# Fitting a nanobody to a DUF982 protein

An aspartate sits beside exposed leucines on a helix of the target, a DUF982 domain-containing protein from Rhodobacterales. Three arginines and a nearby tryptophan also line the site.

Target sequence: MSIVSRTDAMVECALELLLHDAGPKMDVVKILVNRWPEATGLQLMVALIGAANAIEQVYAVGSPARLDADRAIRRAVLLSLDLYALESRGISPARGRDLLAFWGEEASEAGSDSP

Starting nanobody (VHH) sequence: QVQLVESGGGLVQAGGSLRLSCAASGRTFSIRSMAWFRQAPGKEREFVAAVNVLGDTDYADSVKGRFTISRDNAKNTVFLQMNSLKPEDTAVYYCAALRGFLDSTDESDYGYWGQGTQVTVSS

All structures here are computed, and each mutation's effect is inferred from a prediction rather than measured. Numbering is sequential along each chain, not an antibody scheme. Mutations are always in the binder, and the parent sequence is the best design so far.

## 1. Phe101Tyr

Does Phe101Tyr weaken or strengthen the binder's grip? It greatly strengthens the predicted grip.

In the CDR3 loop, phenylalanine lies against target Leu81 and Asp82. Tyrosine lies against target Leu78 and Leu81, keeping a backbone hydrogen bond to Asp82. The binder shifts, giving up some contacts while its Phe47 meets target Met26 and its Asp56 forms a salt bridge with target Arg71. The added hydroxyl may favor this new seating. Tyr101 is carried forward.

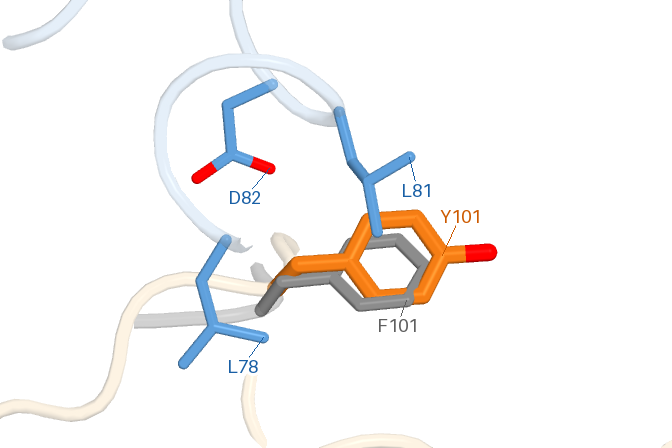
Phe101Tyr is shown with the old side chain gray, the new one orange, and target Leu78, Leu81 and Asp82 blue. The close-ups each come from a single predicted structure, whose polar contacts are dashed; the discussion ignores those that don't recur across predictions.

## 2. Leu54Glu+Tyr101Val

Is Leu54Glu+Tyr101Val likely to make the binder stickier? No, it is predicted to be far less sticky.

In the parent sequence, CDR2's Leu54 rests on target Arg74 and Leu78, and Tyr101 also covers that leucine. The variant has no reliable placement. Adding charge and removing a ring could each spoil this nonpolar packing.

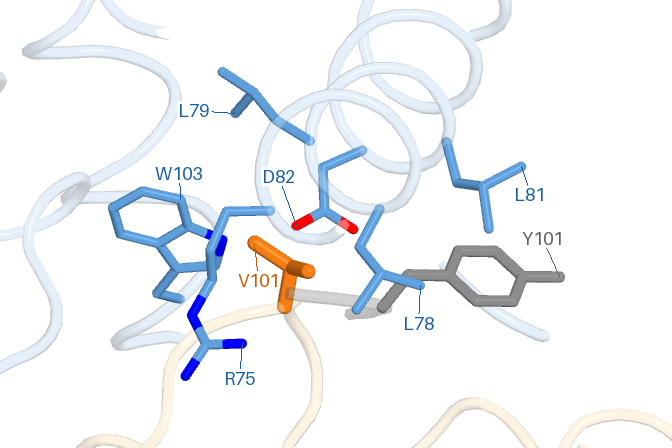
Tyr101Val is shown with target residues including Leu78, Leu81 and Asp82.

## 3. Asp58Trp

Is it true or false that Asp58Trp would impair recognition of the target? True, predicted recognition is impaired.

Asp58 in CDR2 touches target Met26 and forms salt bridges with target Arg71 and Arg75. Tryptophan only leans on Arg71, and the binder shifts. A neutral ring apparently cannot replace the charge pairing.

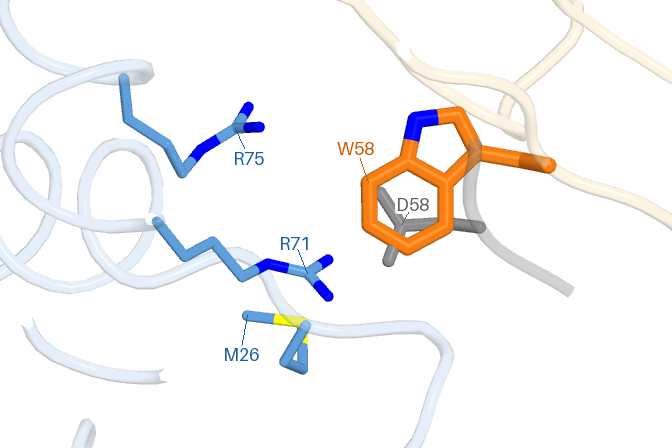
Asp58Trp is shown with target Met26, Arg71 and Arg75.

## 4. Asn52Asp+Ser104Gly

Should Asn52Asp+Ser104Gly keep, gain or lose binding? It is expected to lose a great deal.

Binder Asn52 sits against target Leu78, while binder Ser104 grazes target Met26, Asp27 and Lys30. No dependable pose emerges for the variant. A charge beside leucine or a floppier CDR3 might be responsible.

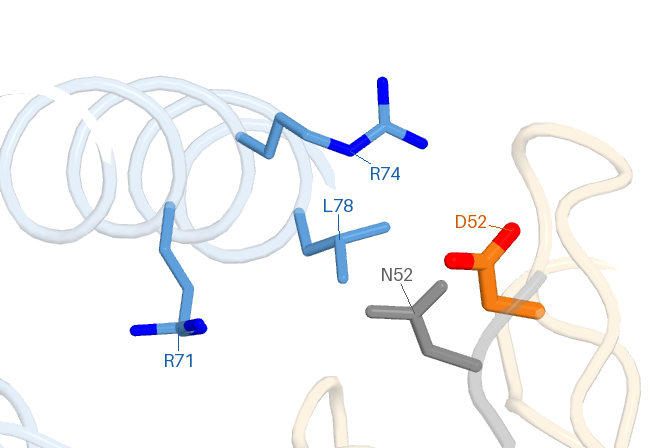
Asn52Asp is shown with target Arg71, Arg74 and Leu78.

## 5. Tyr101Phe+Gly111Asp

What does Tyr101Phe+Gly111Asp mean for binding? Predicted binding is sharply reduced.

The ring over target Leu78 and Leu81 loses its hydroxyl, and binder position 111, which has no stable contact in the parent sequence, gains a charge. The complex cannot be modelled confidently. Undoing the first trial probably contributes, though aspartate may too.

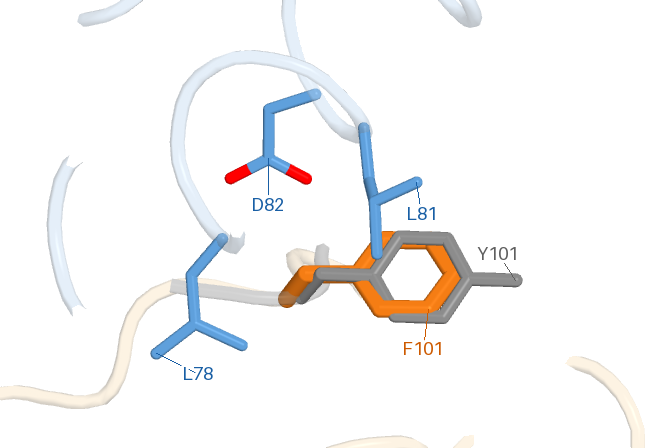
Tyr101Phe is shown with target Leu78, Leu81 and Asp82.

## 6. Tyr101Leu

Does Tyr101Leu loosen or tighten the hold on the target? It greatly loosens the modelled hold.

Leucine keeps the contact with target Leu81 and the backbone bond to target Asp82, but no longer covers Leu78. Binder Asp56 also loses its salt bridge to target Arg71. Hydrophobicity alone seems insufficient here.

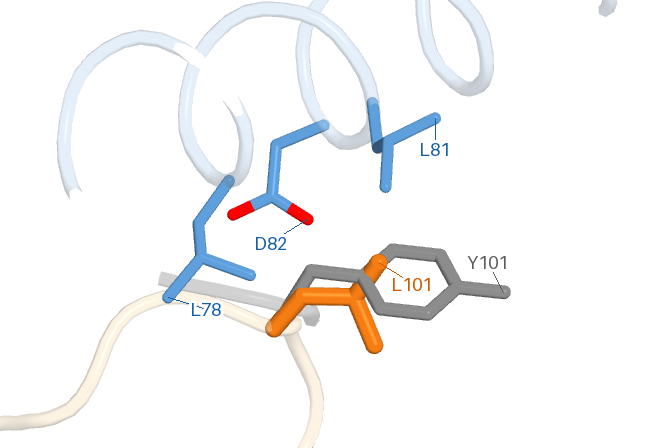
Tyr101Leu is shown with target Leu78, Leu81 and Asp82.

## 7. Tyr101Ile

Would Tyr101Ile make the binder stickier? No, it is expected to be much less sticky.

Tyrosine spans target Leu78 and Leu81, whereas the isoleucine variant finds no convincing position. Its short, branched side chain probably cannot reproduce the ring's reach and flat face.

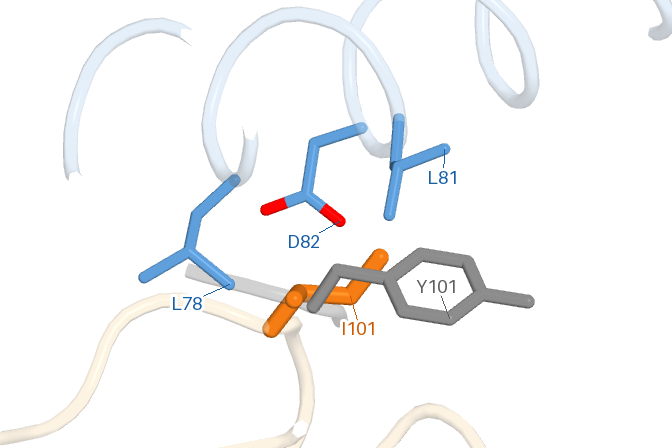
Tyr101Ile is shown with target Leu78, Leu81 and Asp82.

## 8. Ser33Ala+Gly55Leu+Tyr101Phe+Thr105Ile

Is it true or false that Ser33Ala+Gly55Leu+Tyr101Phe+Thr105Ile would impair recognition? True, computed recognition is severely impaired.

Binder Thr105 hydrogen-bonds to target Asp27 through both backbone and side chain. Isoleucine, lacking a hydroxyl, merely brushes target Pro24 and Lys25. Binder Phe101 retains the ring's contacts, but the bridge from Asp56 to target Arg71 disappears. Binder positions 33 and 55 make no lasting contact before or after. Either lost hydroxyl could matter, and neither is isolated here.

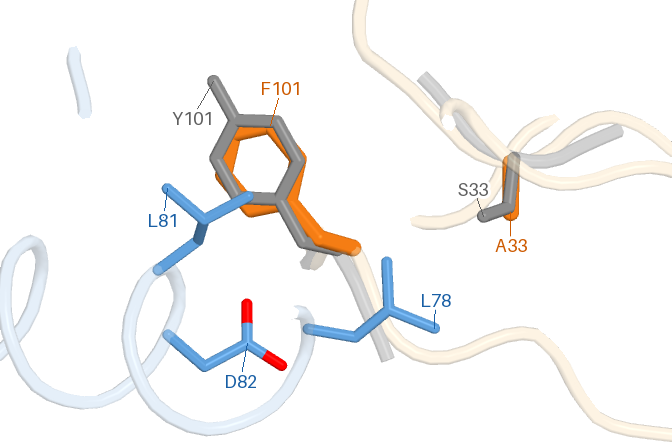
Tyr101Phe and Ser33Ala are shown with target Leu78, Leu81 and Asp82.

## 9. Asp58Gln+Arg99Trp

Is Asp58Gln+Arg99Trp expected to keep, gain or lose binding? A large loss is predicted.

Glutamine removes the charge that pairs with target Arg71 and Arg75. Tryptophan replaces a CDR3 arginine that hydrogen-bonds to the backbone of target Trp103 and Glu105. With no trustworthy pose, damage at either spot remains an inference.

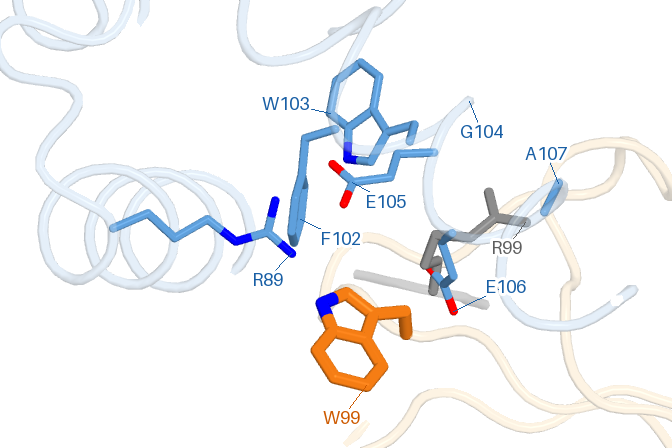
Arg99Trp is shown with target residues including Phe102, Trp103 and Glu105.

## 10. Ala50Met+Thr57Tyr+Ser108Trp+Tyr112His

How does Ala50Met+Thr57Tyr+Ser108Trp+Tyr112His affect binding? Modelled binding is greatly reduced.

Binder Thr57 makes a backbone hydrogen bond to target Arg71 that tyrosine loses, and Met50 loses alanine's light touch on target Met26. Binder Trp108 only skims the surface, while position 112 stays disengaged. The pose shifts, separating binder Asp56 from target Arg71. The combined bulk may unseat CDR2.

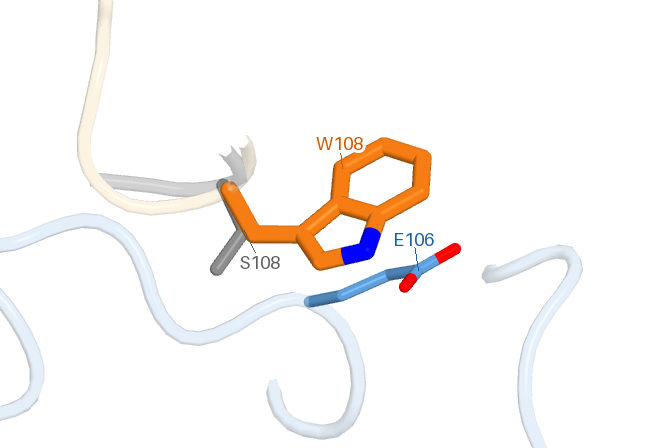
Ser108Trp is shown with target Glu106, with the old binder laid onto the new pose.

## 11. Leu54Gln+Gly100Arg+Tyr101Phe+Tyr110Phe

Does Leu54Gln+Gly100Arg+Tyr101Phe+Tyr110Phe weaken or strengthen the grip? The predicted grip is far weaker.

Binder Leu54 and Tyr101 both cover target Leu78, and both change. Arginine adds bulk where glycine grazes target Asp82 and Phe102, while binder Tyr110 has no regular contact to lose. The variant cannot be placed reliably, so the causes stay unresolved.

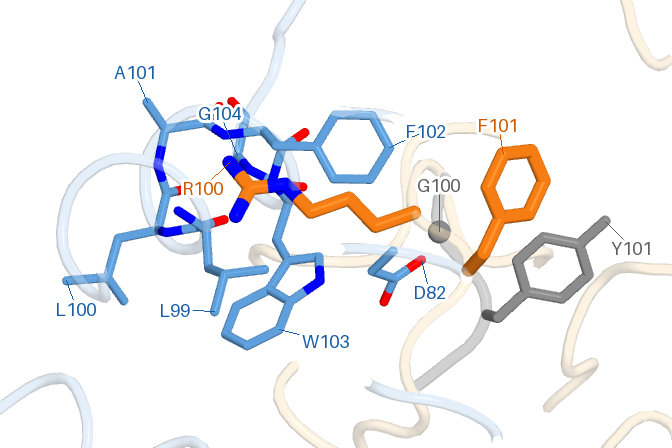
Tyr101Phe and Gly100Arg are laid onto the earlier pose, with target residues including Asp82, Phe102 and Trp103.

## 12. Leu54His

Is Leu54His likely to make the binder stickier? No, it is predicted to be less sticky.

Histidine still rests on target Arg74 and Leu78 but loses leucine's backbone hydrogen bond to Arg74. Binder Asp56 and Asp58 both lose their salt bridges to target Arg71. New contacts with target Pro24, Lys25 and Met26 apparently do not compensate.

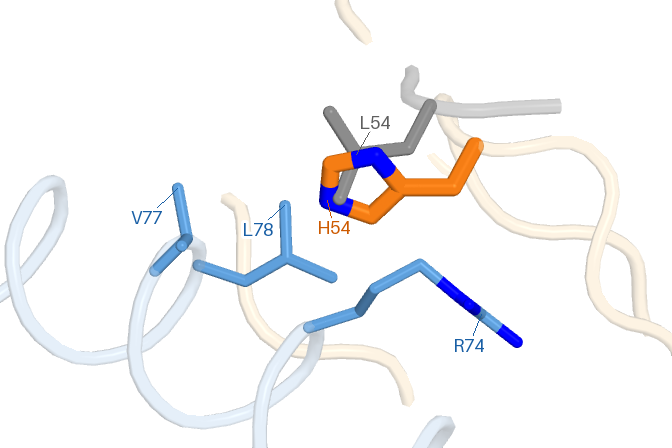
Leu54His is shown with target Arg74, Val77 and Leu78.

## 13. Leu98Thr+Asp109Asn

Is it true or false that Leu98Thr+Asp109Asn would impair recognition? False, predicted recognition improves.

In CDR3, Leu98 has no persistent contact, whereas threonine hydrogen-bonds to the backbone of target Trp103. Binder Asn109 stays against that tryptophan but gives up aspartate's salt bridge to target Lys30. As the pose shifts, binder Arg99 trades its bonds to the target backbone for packing against target Phe102, and nears the like-charged target Arg89. Threonine's hydroxyl may help, but the mutations are not tested separately. Both are carried forward.

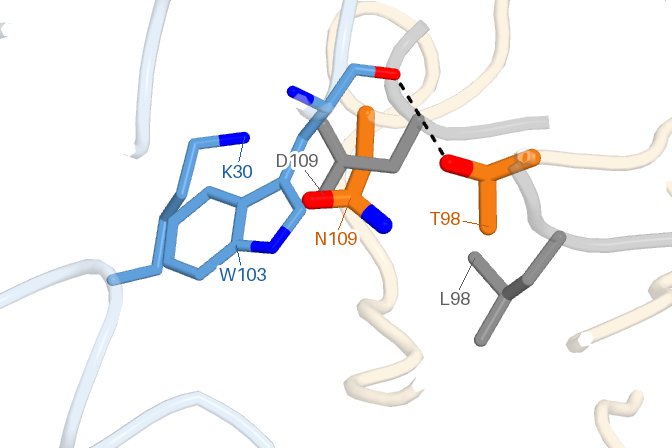
Asp109Asn and Leu98Thr are shown with target Lys30 and Trp103.

## 14. Leu102Arg+Ser104Lys+Asn109Arg+Tyr112Pro

Should Leu102Arg+Ser104Lys+Asn109Arg+Tyr112Pro keep, gain or lose binding? It is expected to lose heavily.

Binder Leu102 nestles among target Val29, Arg75, Leu78, Leu79 and Trp103. Binder Ser104 bonds to target Asp27, while Asn109 and Tyr112 touch target Trp103 and Ala107, respectively. The variant has no credible pose. Three new positive charges near target Lys30 and Arg75 may be repelled, and proline may distort the loop.

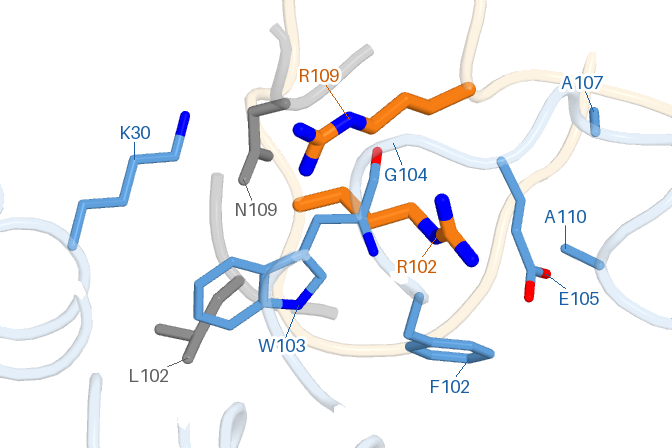
Leu102Arg and Asn109Arg are shown with target residues including Lys30, Trp103 and Glu105.

## 15. Thr28Ser+Ile31Arg+Ser108Lys+Asn109Gly

What does Thr28Ser+Ile31Arg+Ser108Lys+Asn109Gly mean for binding? Predicted binding is enhanced.

CDR1 positions 28 and 31 have no stable contact before or after. Binder Lys108 loses serine's hydrogen bond to target Lys30 and just brushes target Trp103, Gly104 and Glu105. Binder Gly109 reduces asparagine's packing against target Trp103 to a light touch. These contacts do not explain the gain. All four mutations enter the parent sequence.

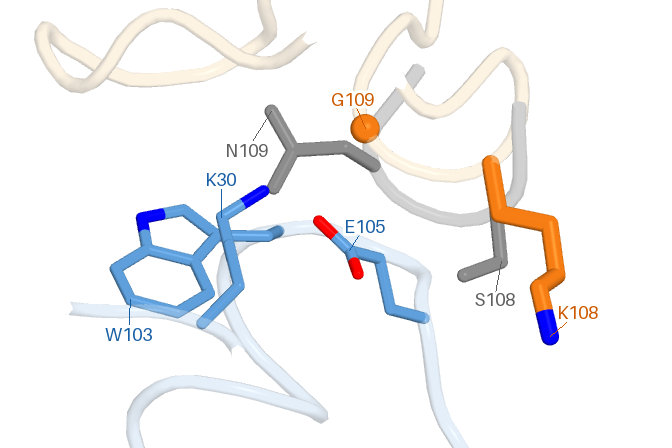
Ser108Lys and Asn109Gly are shown with target Lys30, Trp103 and Glu105.

## 16. Gly100His+Leu102Tyr+Thr105His+Gly109Asn

Does Gly100His+Leu102Tyr+Thr105His+Gly109Asn weaken or strengthen the grip? It weakens the computed grip.

Binder His100 gains packing against target Phe102 and Trp103, binder Tyr102 adds hydrogen bonds to target Asp27 and Arg75, and binder Asn109 bonds to target Lys30, Trp103 and Glu105. However, binder His105 loses threonine's hold on target Met26 and Asp27. The pose shifts, parting binder Phe47 and Asp56 from target Met26 and Arg71, respectively. These losses seem to outweigh the additions.

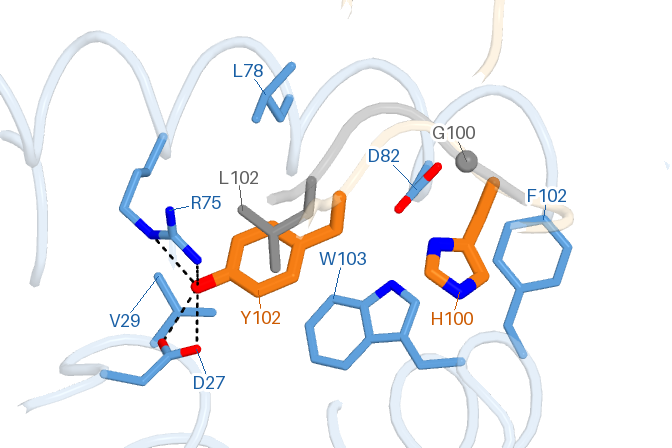
Leu102Tyr and Gly100His are shown with target residues including Asp27, Arg75, Phe102 and Trp103.

## The final design and what the target wants

The best design comes from trial 15 and is predicted to bind far better than the start. It carries Thr28Ser+Ile31Arg+Leu98Thr+Phe101Tyr+Ser108Lys+Asp109Gly.

Final sequence: QVQLVESGGGLVQAGGSLRLSCAASGRSFSRRSMAWFRQAPGKEREFVAAVNVLGDTDYADSVKGRFTISRDNAKNTVFLQMNSLKPEDTAVYYCAATRGYLDSTDEKGYGYWGQGTQVTVSS

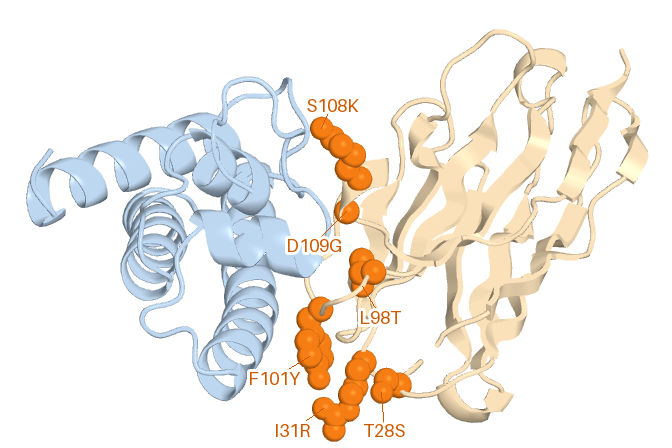
The final complex shows the target in pale blue, the binder in pale orange, and side chains differing from the start as orange spheres.

In CDR3, the predictions favor tyrosine at position 101, over target Leu78 and Leu81, and nonpolar Leu102 against target Val29, Lys30 and Trp103. Both binder residues make backbone hydrogen bonds to target Asp82. The favored design also pairs its Asp103 with target Arg75 and offers small hydroxyl side chains, Ser104 and Thr105, to target Asp27.

In CDR2, they favor Leu54 against target Arg74 and Leu78, with aspartates at 56 and 58 facing target Arg71, Arg74 and Arg75. The binder's framework Phe47 rests on target Met26.

The predictions argue against aliphatic replacements at binder position 101, histidine at 54, tryptophan at 58 and, less certainly, clustered positive charges at 102, 104 and 109. They also favor preserving the contact between binder Asp56 and target Arg71, which is eroded in every losing variant that can be placed, even when new contacts form elsewhere.